# Designing a minibinder against a DUF4348 protein

One glutamate stands out on this target: it sits in an acidic loop, facing three arginines of the starting binder. The target is a DUF4348 domain-containing protein from Prevotellaceae, possibly a single domain of it. Every structure and binding outcome here comes from computation, not experiment.

Target sequence: MTGKTTFYDFFKKFASDSCFQRKHILFPLKIIYEGYDYEETDSILHISKSDWIYTNFNDSIIDGQKIMLKVDTMTHTVILKGYDSGIYMKYLFKTDKRSWILFQIDDYSN

Starting binder, 76 residues: MEALRFLERRYVEFGGVTFVLEEYRDEEAGEYVAKFYAENNPSIYASFRVKRRSRVMRVAKRILGLFRRHRIRLLR

Structure prediction before any mutation:
């Protein structure tokens, strides 16, 4: 209702404001990397608040790689995909009170 | 949480950082469970499961790549 931020408006601020970004992440943040083989399950990496490094989603280059960004407002997911690299990551958000919070990253990168 | 039986603790050197690899057996799931973290910063850790114990070190080495990709303060 009144006072609830749409995901798109939330993400615009999340993408560009380092203090706001860190305040809207559920720590410890889980990063999940799926196993390739039936004998290996998911690997789960946990990141604490103190280890988080601001990610500028408005930058077309991340870690030296050209990135395409897609915002999926239906699933509240931000997708990063490399143009000529194997980068493929999904940032998963959920509602938190009257706003949003990043609660998981799924890393499909090669 | 499932009951895990501790098996072994090993140390892995990478990029001037000592990592700790703790191995467990989950008899109910028929799997080996591992926790993998930097000795100097255990708040940064990963966990994984494998069906064969011989796979533990291979997966641990792959996780070093995840630490680097996500810009974790383990290496300069």
């Amino acid at each position: 209702m009144t006072g609830k931020t749409t995901f798109y408006d939330f993400f615009k601020k999340f993408a560009s404001d380092s203090c706001f970004q860190r305040k809207h992440i559920l720590f410890p943040l889980k990063i999940i990397y799926e196993g390739y083989d039936y004998e290996e399950t998911d690997s789960i990496l946990h990141i604490s608040k103190s280890d988080w490094i601001y990610t500028n989603f408005n930058d077309s280059i991340i870690d030296g790689q050209k990135i395409m960004l897609k915002v999926d407002t239906m699933t509240h997911t931000v997708i990063l995909k490399g143009y000529d690299s194997g980068i493929y990551m999904k940032y998963l958000f959920k509602t938190d009170k009257r706003s949003w919070i990043l609660f998981q990253i799924d890393d499909y990168s090669n | 949480m499932e009951a895990l039986r501790f098996l072994e603790r090993r140390y892995v050197e990478f990029g001037g950082v000592t990592f700790v690899l703790e191995e467990y057996r989950d008899e109910e799931a028929g799997e080996y469970v591992a926790k993998f973290y930097a000795e100097n910063n255990p708040s940064i850790y990963a966990s994984f499961r494998v069906k064969r114990r011989s796979r533990v070190m291979r997966v641990a080495k792959r996780i070093l790549g995840l630490f680097r990709r996500h810009r974790i303060r383990l290496l300069r």

Each candidate changes the binder and is compared with the parent sequence, the best design so far.

## The helix and the paired strand

Is R62→M good or bad for predicted binding?

Result: Bad. In the binder's helix, R62 touches target Y33 and forms a salt bridge with that glutamate, E40. With methionine, no reliable pose emerges, plausibly because the charge pairing is gone.

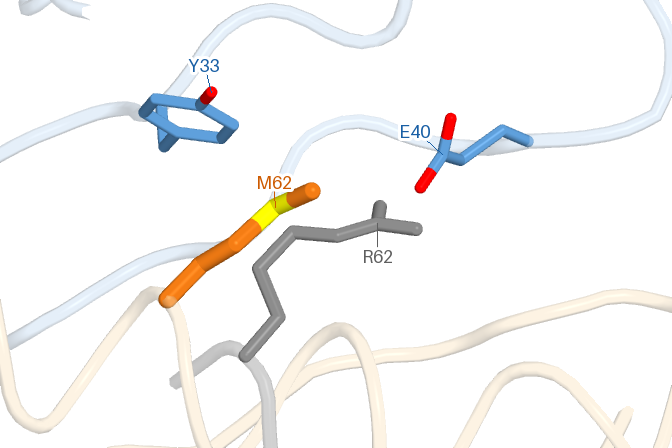
R62→M near target Y33 and E40, with the old side chain gray, the new one orange and target residues blue. Only one of the repeated predictions is pictured each time, with dashes for its possible hydrogen bonds; the text goes by what most predictions agree on, which may be fewer bonds.

Is a candidate with F67→W and R69→K worth synthesizing for tighter binding?

Result: No, it is predicted to bind worse. Helix residue F67 meets target L45, while R69 touches target M89 and S109 and pairs with D107. The candidate's placement is uncertain. A bulkier ring or a shorter cation could be responsible.

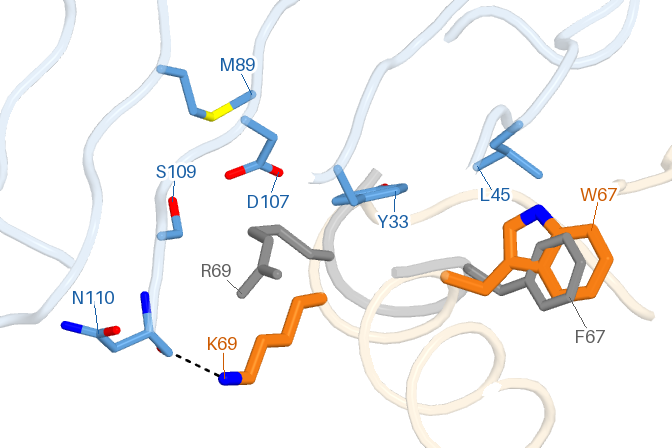
F67→W and R69→K near target Y33, L45, M89, D107, S109 and N110.

If the parent sequence acquires A46→L, which way does binding move?

Result: Downward, the prediction says. A46, on the binder strand that pairs with the target, rests against target L45. Leucine yields no dependable pose, perhaps for lack of room.

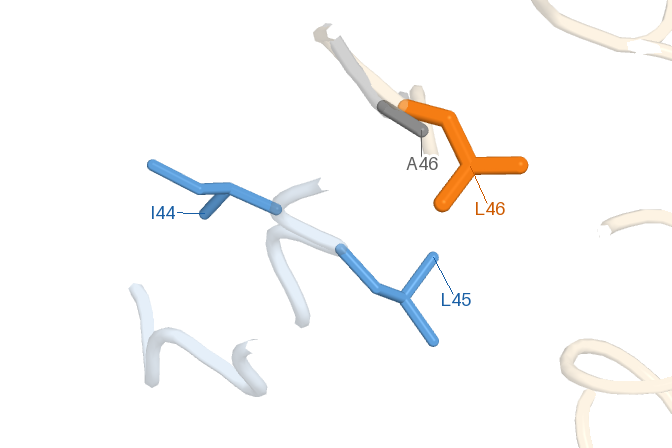
A46→L beside target I44 and L45.

Should S47→T be considered a downgrade?

Result: No, it is a large predicted upgrade and is carried forward. This strand position keeps its backbone hydrogen bond with target I44 and adds a hydrogen bond to target H46. Threonine's branched shape also suits strands and may steady the pairing.

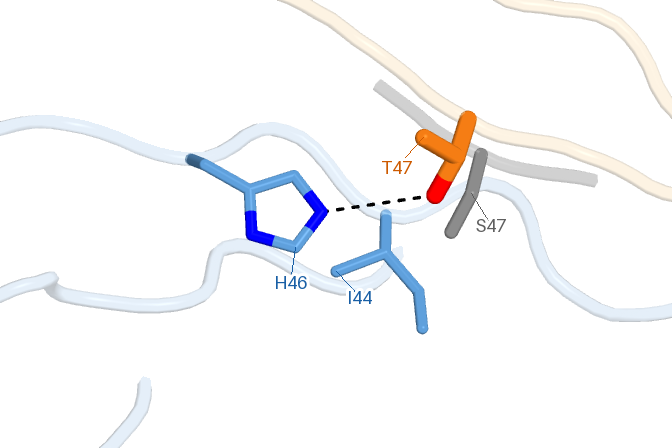
S47→T beside target I44 and H46.

## Along the acidic loop

Does a candidate with E31→R and V59→T lose or gain affinity?

Result: Neither, as modelled, so the parent sequence stays. Position 31, on another binder strand, loses its faint contact with target T41. Helix position 59 goes from resting against target E40 to grazing E40 and S43. Binder K51 and R55 lose some loop contacts while R62 and I63 gain contacts nearby, perhaps in compensation.

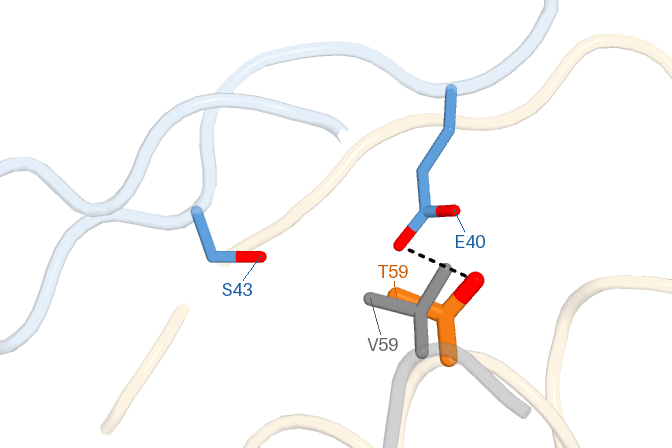
V59→T near target E40 and S43.

Does R49→A undermine what the parent sequence does well?

Result: No, predicted binding improves greatly, and the change is kept. Alanine preserves this strand position's backbone hydrogen bonds and contact with target T41, so these do not need the long side chain. Binder R55 now leans on target E40, and I63 on target Y33. Removing bulk may help the surfaces settle, though the contacts hardly explain so large a gain.

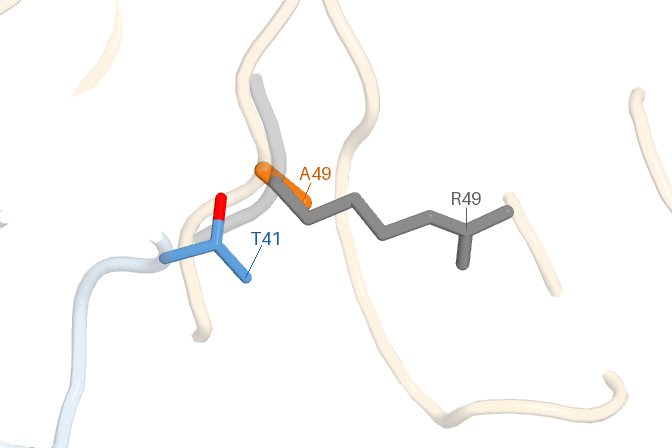
R49→A beside target T41.

## The strand and neighboring loops

Are I44→A and R73→P together good or bad for predicted binding?

Result: Good, and both are carried forward. In one binder loop, position 44 gives up target L45 but still touches D51. In another, position 73 trades a glancing contact with target I53 for one with D51. Binder N41 gains a hydrogen bond to D51 and R71 one to the target's Y54 backbone, although some helix contacts disappear. The loops may fit better, but neither change can be credited alone.

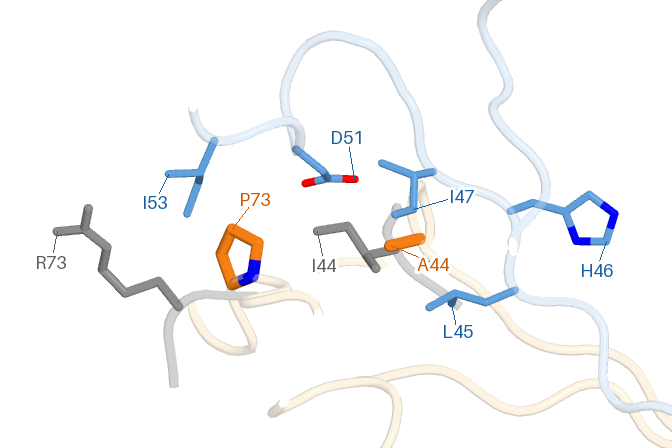
I44→A and R73→P near target L45, H46, I47, D51 and I53.

Is a candidate with Y45→E and F67→N worth making?

Result: No, it is expected to bind far worse. Strand residue Y45 pairs its backbone with target H46 and lies against it, while F67 covers target L45. With both rings replaced by polar groups, no convincing pose remains, suggesting that at least one supplies important packing.

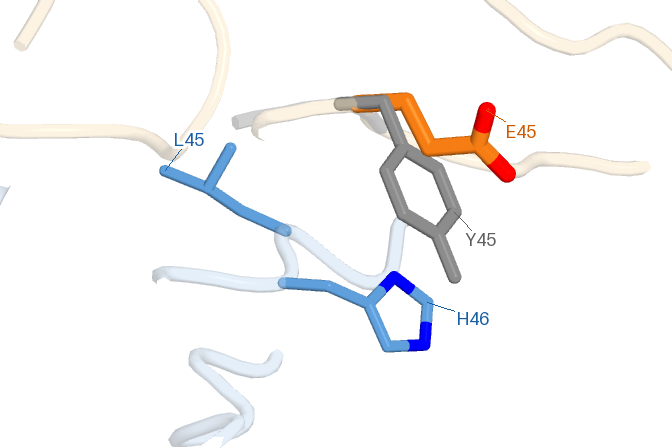
Y45→E near target L45 and H46, with the candidate laid onto the earlier design's pose.

Suppose the parent sequence acquires K51→L: where does binding go?

Result: Sharply downward in the prediction. Just past the strand, K51 touches target E39 and shares a backbone hydrogen bond with it. Leucine loses that bond and only brushes E39. Binder V50 and I63 also let go of target E40 and S43, respectively. A hydrophobic side chain probably suits this acidic loop poorly.

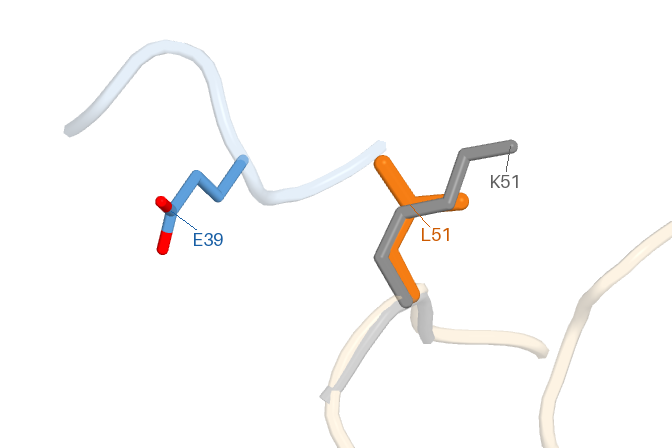
K51→L near target E39, with the old binder laid onto the new pose.

Is the combination of A44→K and T47→L a downgrade?

Result: Yes, a large predicted one. Binder A44 touches target D51 and T47 pairs with target I44, but the candidate cannot be placed reliably. Crowding or loss of the threonine hydroxyl may outweigh any attraction between lysine and D51.

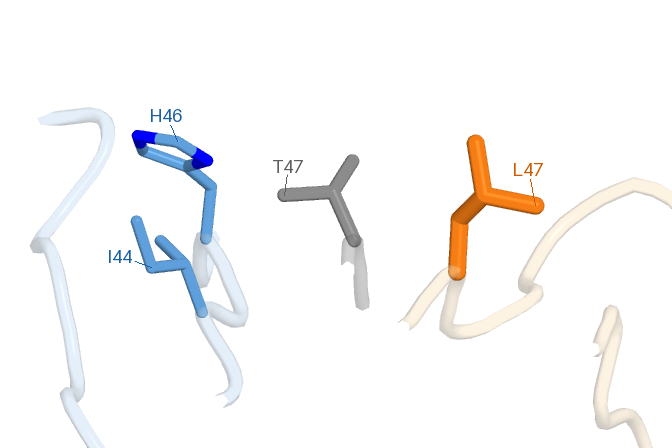
T47→L near target I44 and H46.

## Around target S43

Does a candidate with I63→H and H70→N lose or gain affinity?

Result: It loses a great deal of predicted affinity. In the helix, H63 keeps isoleucine's contact with target S43 and adds a hydrogen bond. N70 keeps target I31 and picks up L45, but loses I105 and the hydrogen bond to D107. Those losses are a plausible cause, though the changes are not tested separately.

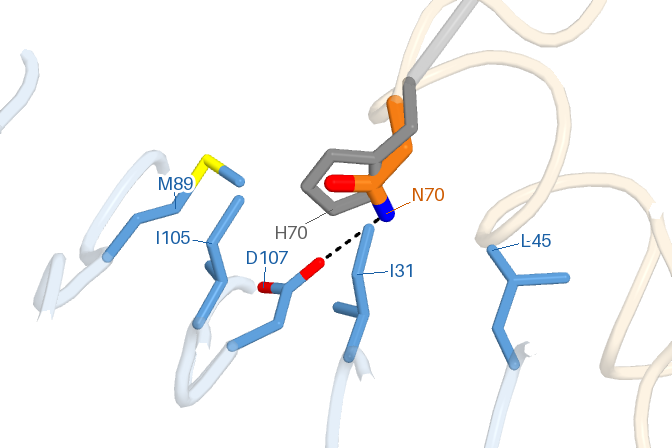
H70→N among target I31, L45, M89, I105 and D107.

Do M57→E and I63→D undermine the parent sequence?

Result: No, they build on its predicted binding, and both are kept. Helix position 57 has no steady target contact before or after. D63 replaces nonpolar contact with a hydrogen bond to target S43, and binder R62 now bonds to S43 too. Aspartate may help orient that arginine. Still, H63 also bonds to S43, so that bond guarantees nothing, and E57 may contribute indirectly.

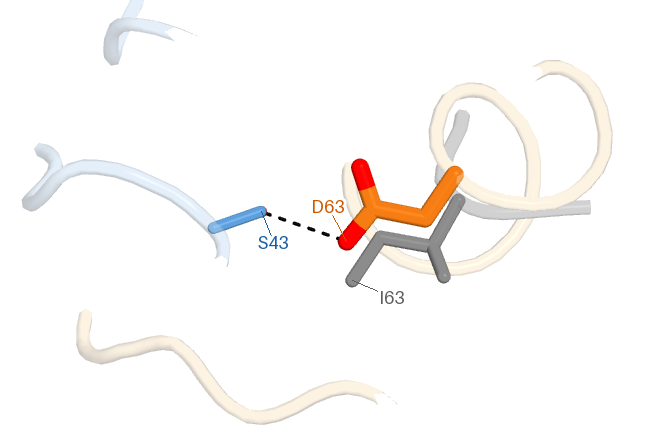
I63→D beside target S43.

Are F48→I and A49→S good or bad for predicted binding?

Result: Bad. F48 lies against target S43, whereas isoleucine only skims D42 and S43. Position 49 switches its backbone pairing from target T41 to D42, and binder K51 loses target E39. The strand appears to slip out of alignment.

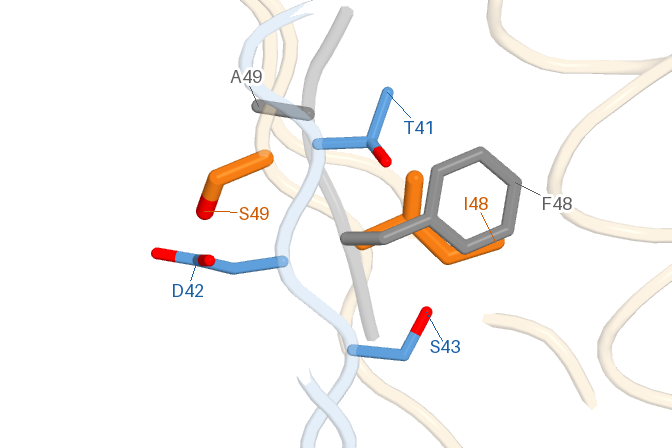
F48→I and A49→S near target T41, D42 and S43.

Is F48→L alone worth synthesizing?

Result: No, it is predicted to bind worse. Leucine likewise only grazes target D42 and S43. Binder A49 loses its backbone pairing with target T41, and V50 its contact with target E40. Both substitutions at 48 suggest that the aromatic ring helps hold the strand in place.

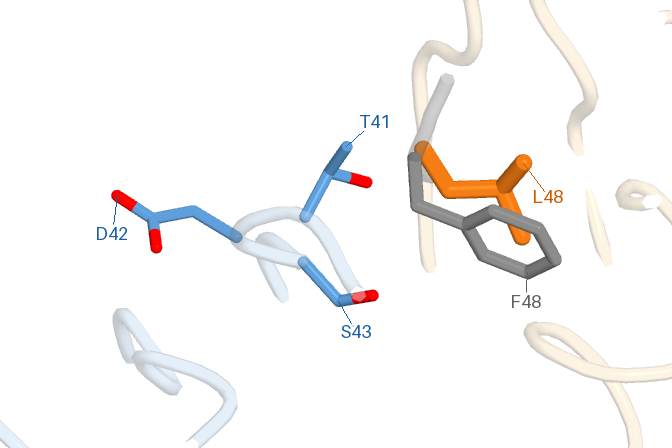
F48→L near target T41, D42 and S43.

## Near target T41 and D51

If the parent sequence acquires E31→D, which way does binding move?

Result: Probably nowhere; the prediction stays flat and the change is not kept. The shorter side chain loses only a faint contact with target T41, which seems to matter little.

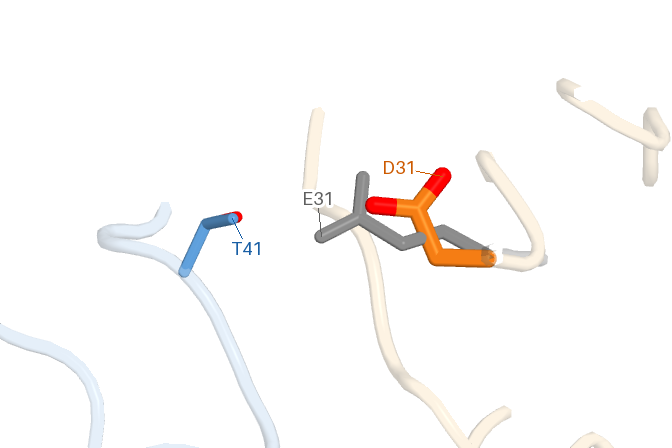
E31→D near target T41.

Should R76→A count as a downgrade?

Result: No, it is predicted to be a lateral move, and the parent sequence stays. The binder's terminal arginine touches target S50, hydrogen-bonds to its backbone and forms a salt bridge with D51. Alanine loses all of these, so contacts from a potentially mobile chain end may be worth little.

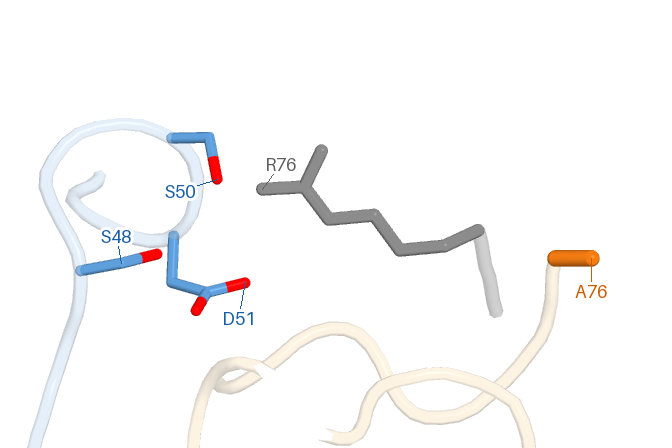
R76→A near target S48, S50 and D51.

## What this target wants

The best design carries I44→A, S47→T, R49→A, M57→E, I63→D and R73→P. It is predicted to bind far better than the start, with a confidently modelled interface.

Final binder: MEALRFLERRYVEFGGVTFVLEEYRDEEAGEYVAKFYAENNPSAYATFAVKRRSRVERVAKRDLGLFRRHRIPLLR

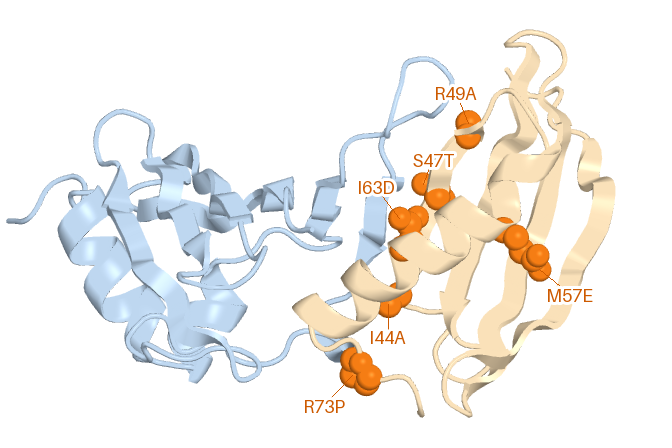
The final complex, with the target pale blue, the binder pale orange and side chains that differ from the start as orange spheres.

The predictions favor a binder strand paired along target E39 to H46, with threonine at 47, phenylalanine at 48 and alanine at 46 and 49. They favor positive K51 and R62 facing the acidic loop, where binder R52, R55 and R58 also form salt bridges.

Evidence from paired changes is less direct. It supports keeping aromatic Y45 and F67 against target H46 and L45, and R69 and H70 beside target D107. It also favors D63 at target S43 together with E57, and compact A44 with P73 near target D51.

Binder positions 31 and 76 appear tolerant. The predictions argue against leucine at 46, trading the charges at 51 or 62 for hydrophobic groups, and replacing the ring at 48 with an aliphatic side chain.